# Substitutions in a minibinder against the PAN domain of EP1-like glycoprotein 2

The target is the PAN domain of EP1-like glycoprotein 2 from Arabidopsis thaliana. Its binding site spans strands and adjoining loops, and the binder is a helical protein of 79 residues.

Target sequence: CSGVKGKTVNYYKIVGVEHFTGPYVNDGQGPTSVNDCKAKCDRDCKCLGYFYKEKDKKCLLAPLLGTLIKDANTSSVAYIKY

Starting binder: GALTFEEIAAVAEMAQNAPESLRYPLYEIVMILTQFLKLAEMGIASKEEELKRLKKIREENPSLKELISILEKKIKEYN

Predicted starting complex, target first:
Amino acid sequence: CSGVKGKTVNYYKIVGVEHFTGPYVNDGQGPTSVNDCKAKCDRDCKCLGYFYKEKDKKCLLAPLLGTLIKDANTSSVAYIKY
Amino acid sequence: GALTFEEIAAVAEMAQNAPESLRYPLYEIVMILTQFLKLAEMGIASKEEELKRLKKIREENPSLKELISILEKKIKEYN
């Protein structure tokens, strides 16, 4: 992961996704902001994307990208790193 | 040509403009390709795993068959 300093990190945004089916790394801390969630994924070269539930202020970091679970609630957004 | 993030971005744009029935299959393709390239950069990608995932989407979505066949070829040829 040592090669990620100074790199611009971009994300694809997918609206209407409850979560990925893949594994998640939850840091065990309380709710974070969407900006904190992005920052955690930016800093982790093993993070391939993140999911943020605004109502719960819950950040899920995905080391592997699984199948999408649809969510009609447009406040649920997945971000895929590229 | 070789698979690139620009090609993945093109598939993501297709998903945004697609009919609802194809939107999530196209987004799943984006996730498969993104994971493949990211893991390949780390030297731990599995062509077999990602091709298996694409095959399932191809079988479930006949209208995407040509697109997925092209993408499967790009993964097979990736070095």
């Amino acid at each position: 992961c040592s090669g990620v300093k100074g790199k611009t990190v971009n994300y694809y945004k997918i609206v209407g996704v409850e979560h990925f089916t893949g594994p998640y790394v939850n840091d065990g801390q309380g709710p974070t902001s969407v900006n904190d969630c992005k920052a955690k994924c930016d800093r982790d070269c093993k993070c391939l994307g993140y999911f943020y539930k605004e109502k719960d202020k819950k950040c899920l970091l995905a080391p592997l990208l699984g199948t999408l679970i649809k969510d009609a609630n447009t406040s649920s957004v997945a971000y895929i790193k590229y | 040509g070789a698979l690139t993030f620009e090609e993945i971005a093109a598939v993501a744009e297709m998903a945004q403009n697609a009919p609802e029935s194809l939107r999530y299959p196209l987004y799943e393709i984006v996730m498969i390709l993104t994971q493949f390239l990211k893991l390949a950069e780390m030297g731990i990608a599995s062509k077999e795993e990602e091709l298996k995932r694409l095959k399932k989407i191809r079988e479930e979505n006949p209208s995407l068959k040509e697109l997925i066949s092209i993408l499967e070829k790009k993964i097979k040829e990736y070095n």

All structures and outcomes described here are computed, and none has been measured. Each candidate is ranked against the template, meaning the best design up to that point.

## Glutamine 35 to isoleucine

Isoleucine at position 35, in the binder's second helix, is predicted to weaken binding greatly. Gln35 lies against target Leu48 and Leu65 and hydrogen-bonds to the Leu65 backbone. Isoleucine's side chain cannot form that bond, a plausible cause, although the modelled complex is too uncertain to assign new contacts. The template keeps glutamine.

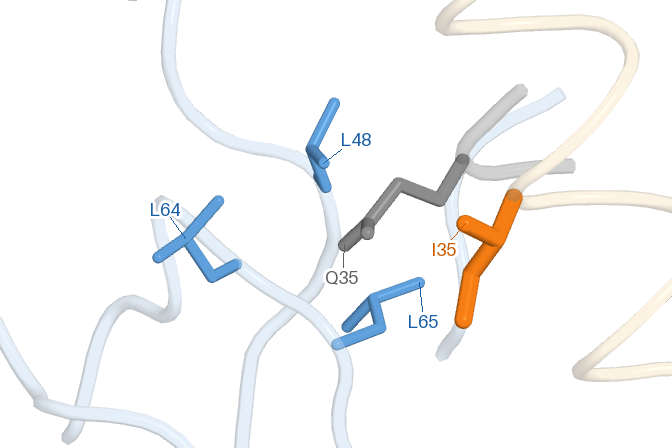
Glutamine 35 (gray) to isoleucine (orange), with target Leu48, Leu64 and Leu65 in blue. In every panel, a dashed line is a polar contact in that particular model; the text follows the consensus of the predictions, so the two can differ.

## Alanine 12 to phenylalanine

Phenylalanine at position 12, in the first helix, is predicted to strengthen binding. Both side chains touch target Tyr12, but the ring probably covers more of it. This apparently outweighs the loss of backbone hydrogen bonds from binder Phe5 and Ala9 to that tyrosine. The candidate becomes the template.

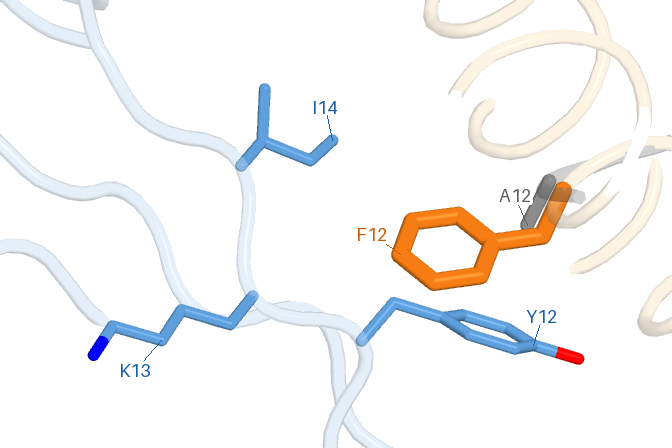
Alanine 12 to phenylalanine, with target Tyr12, Lys13 and Ile14.

## Tyrosine 27 to alanine

Weaker binding is predicted when Tyr27, in the binder's second helix, becomes alanine. The methyl group still reaches target Ile14 but presumably buries less of it than the ring does. Binder Glu28 also loses its hydrogen bond to the target Leu68 backbone. Tyrosine stays.

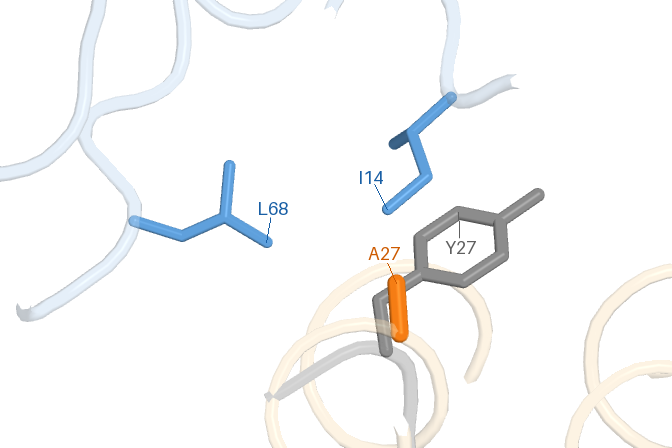
Tyrosine 27 to alanine, beside target Ile14 and Leu68.

## Isoleucine 8 to valine

Shortening binder Ile8 to valine leaves predicted binding about the same. Either branched side chain rests against target Tyr12 from the first helix, so the extra carbon seems to add little. The template is unchanged.

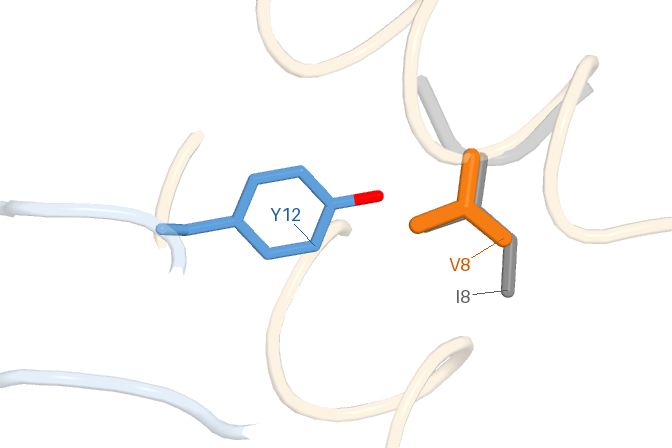
Isoleucine 8 to valine, next to target Tyr12.

## Phenylalanine 12 to lysine, methionine 31 to isoleucine and leucine 39 to valine

Together, Lys12, Ile31 and Val39 in the binder are predicted to weaken binding. Lysine keeps the contact with target Tyr12 and adds a hydrogen bond to the Lys13 backbone. Ile31 retains methionine's target partners, Phe20, Leu65, Leu68 and Ile80, and adds Ile14, while position 39 only grazes target Leu48 before and after. These contacts do not readily explain the decline, and none of the substitutions is kept.

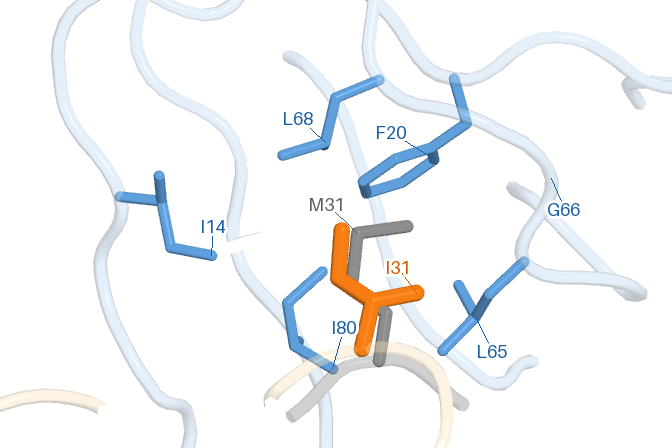
Methionine 31 to isoleucine, among target Ile14, Phe20, Leu65, Leu68 and Ile80.

## Glutamine 35 to tryptophan

Replacing binder Gln35 with tryptophan is predicted to weaken binding sharply. The indole contacts target Leu48, Leu64 and Leu65, but the hydrogen bond to the Leu65 backbone disappears, as does the one from binder Glu28 to the target Leu68 backbone. Added hydrophobic surface seems a poor exchange for a well-placed amide, and glutamine remains.

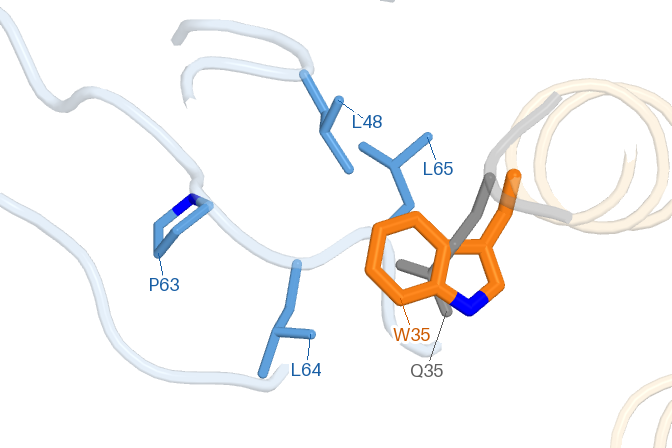
Glutamine 35 to tryptophan, with target Leu48, Pro63, Leu64 and Leu65.

## Tyrosine 24 to methionine, glutamate 28 to aspartate and arginine 53 to isoleucine

Much weaker binding is predicted for the candidate carrying Met24, Asp28 and Ile53. Methionine exchanges tyrosine's hydrogen bond to the target Val15 backbone for contacts with Val17 and Leu68. Aspartate preserves glutamate's interactions with target Thr67 and Leu68. In the third helix, isoleucine gives up arginine's hydrogen bond to the target Leu65 backbone and only brushes Thr67. That loss is a plausible cause, but no candidate tests it alone. The template stands.

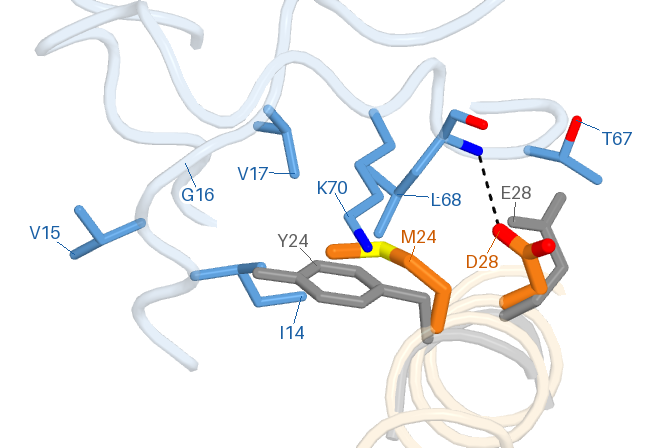
Tyrosine 24 to methionine and glutamate 28 to aspartate, with target Val15, Val17, Thr67, Leu68 and Lys70.

## Alanine 9 to aspartate, tyrosine 24 to methionine and methionine 31 to alanine

Combining Asp9, Met24 and Ala31 in the binder is predicted to strengthen binding. Aspartate hydrogen-bonds to target Tyr12, which Ala9 scarcely reaches in the template. Met24 again forgoes the bond to target Val15 and lies against Val17, Leu68 and Lys70, a surface that may suit a flexible nonpolar chain. Ala31 keeps only target Leu65 from methionine's hydrophobic cluster. The gain cannot be assigned to any one substitution, and all three enter the template.

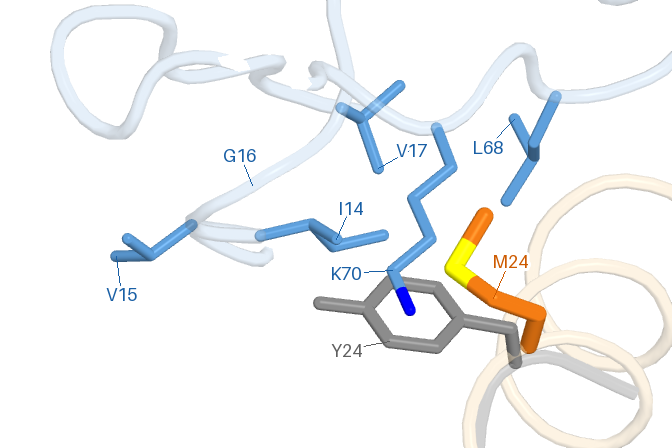
Tyrosine 24 to methionine, near target Val15, Val17, Leu68 and Lys70.

## Phenylalanine 12 to methionine

With methionine at binder position 12, predicted binding is essentially unchanged. Phenylalanine touches target Tyr12 and Lys13 in this template, whereas methionine touches Tyr12 and Ile14, suggesting that nonpolar bulk serves without a ring. A salt bridge between binder Glu20 and target Lys70 is lost at no evident net cost. Phenylalanine is retained.

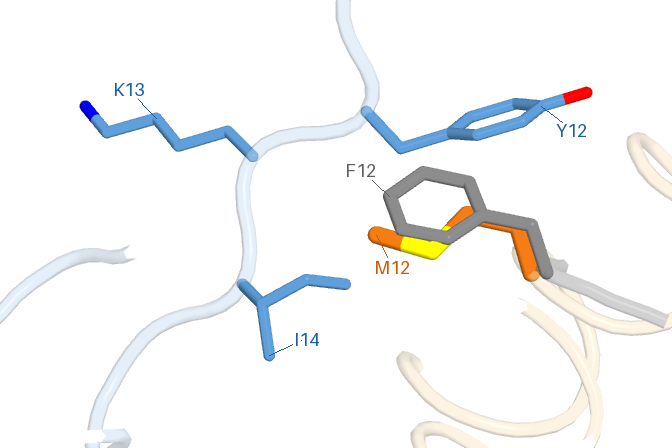
Phenylalanine 12 to methionine, with target Tyr12, Lys13 and Ile14.

## Phenylalanine 12 to tryptophan

Tryptophan at binder position 12 is predicted to have little effect on binding. It stays against target Tyr12 and hydrogen-bonds to the Lys13 backbone, while binder Glu20 again loses its salt bridge. These changes may offset each other, or covering the tyrosine may be what chiefly counts. The template keeps phenylalanine.

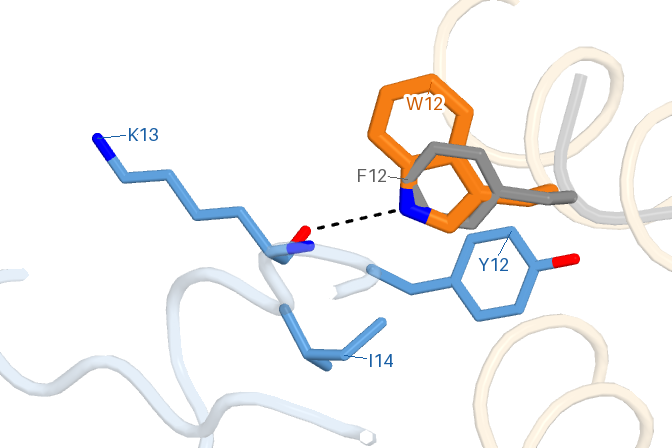
Phenylalanine 12 to tryptophan, beside target Tyr12, Lys13 and Ile14.

## Phenylalanine 5 to tryptophan, methionine 24 to isoleucine and leucine 39 to tryptophan

Introducing Trp5, Ile24 and Trp39 into the binder is predicted to weaken binding slightly. Position 5 keeps its contact with target Tyr82, and Trp39 engages target Leu48 and Leu64 where leucine makes only glancing contact. Ile24, however, falls short of methionine's packing against target Val17, Leu68 and Lys70, and binder Glu20 and Glu28 lose their polar links to target Lys70 and Leu68. The losses may narrowly outweigh the added packing, and the set is not carried forward.

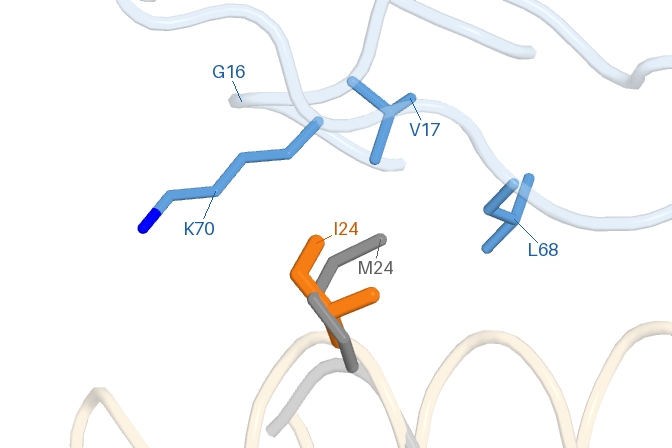
Methionine 24 to isoleucine, with target Gly16, Val17, Leu68 and Lys70.

## Glutamate 28 to asparagine

Stronger binding is predicted when binder Glu28 becomes asparagine. The hydrogen bond to the target Leu68 backbone persists, while packing shifts from Thr67 to Leu68 itself. A shorter, neutral amide may be easier to bury beside this leucine than a carboxylate. This candidate is the new template.

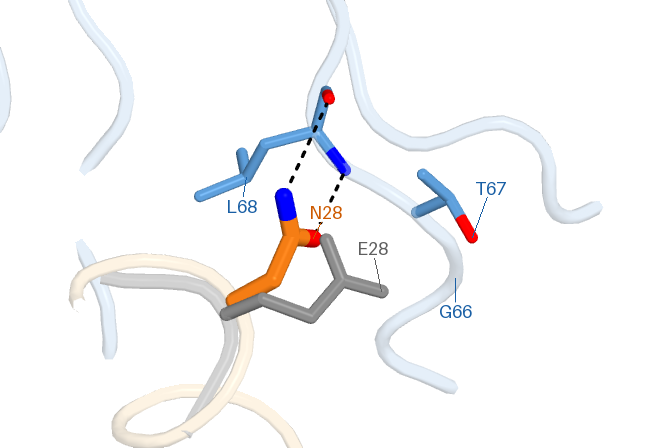
Glutamate 28 to asparagine, alongside target Gly66, Thr67 and Leu68.

## Aspartate 9 to methionine

Changing binder Asp9 to methionine makes no clear difference to predicted binding. The hydrogen bond to target Tyr12 gives way to packing against Tyr12 and Tyr82. Tyrosine offers both a hydroxyl and a ring, so the two kinds of contact may be of similar value. Aspartate stays.

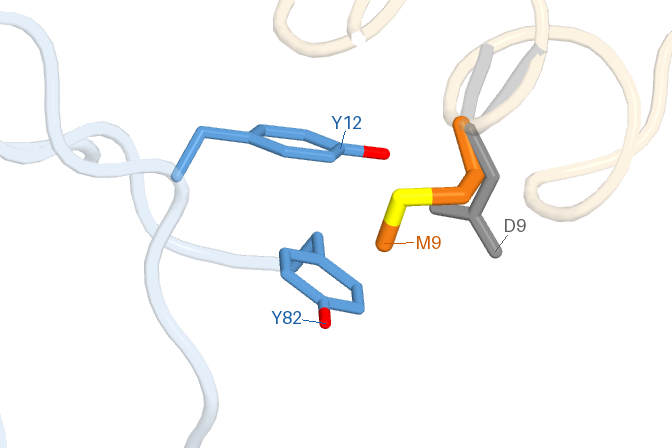
Aspartate 9 to methionine, with target Tyr12 and Tyr82.

## Alanine 31 to tryptophan, glutamine 35 to valine and methionine 42 to leucine

Trp31, Val35 and Leu42 in the binder are jointly predicted to weaken binding greatly. Tryptophan extends beyond target Leu65 to Phe20, Leu48, Ala62, Leu68 and Ile80, and hydrogen-bonds to the Gly66 backbone. Valine still touches target Leu48 and Leu65 but lacks glutamine's backbone bond, while position 42 loses its faint contact with target Cys45. The missing bond fits the other results at position 35, although crowding by tryptophan may contribute. The template is unchanged.

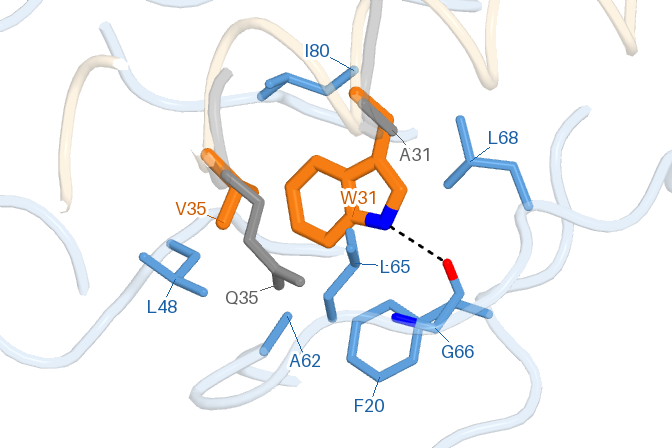
Alanine 31 to tryptophan and glutamine 35 to valine, among target Phe20, Leu48, Leu65, Gly66, Leu68 and Ile80.

## The final design

The best design of the series carries Asp9, Phe12, Met24, Asn28 and Ala31, and is predicted to bind far more strongly than the starting binder, with a confidently modelled interface.

Final binder: GALTFEEIDAVFEMAQNAPESLRMPLYNIVAILTQFLKLAEMGIASKEEELKRLKKIREENPSLKELISILEKKIKEYN

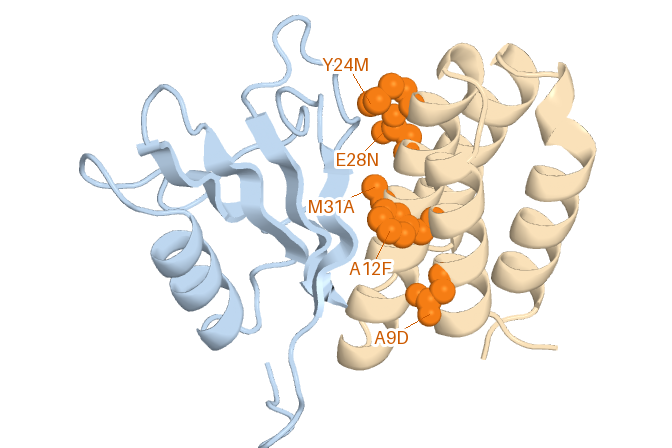
The final complex, with the target pale blue, the binder pale orange and side chains that differ from the start as orange spheres.

## What the predictions favor

Along the target loop from Leu65 to Leu68, the predictions favor polar side chains that bond to the backbone: binder Gln35, Asn28 and, less certainly, Arg53. Over target Tyr12 and Ile14 they favor nonpolar bulk, with phenylalanine, methionine or tryptophan at binder position 12 and tyrosine at 27. Binder Phe5, Val30, Thr34 and Lys38 add further packing on the strands. Met24 and Ala31 are supported only in combination with Asp9, while position 8 accepts isoleucine or valine and position 9 aspartate or methionine.

The predictions argue against alanine at binder positions 12 and 27 and, most consistently, against a hydrophobic replacement for Gln35. Although target leucines surround that position, it appears to need a side chain that can hydrogen-bond to the backbone beside them.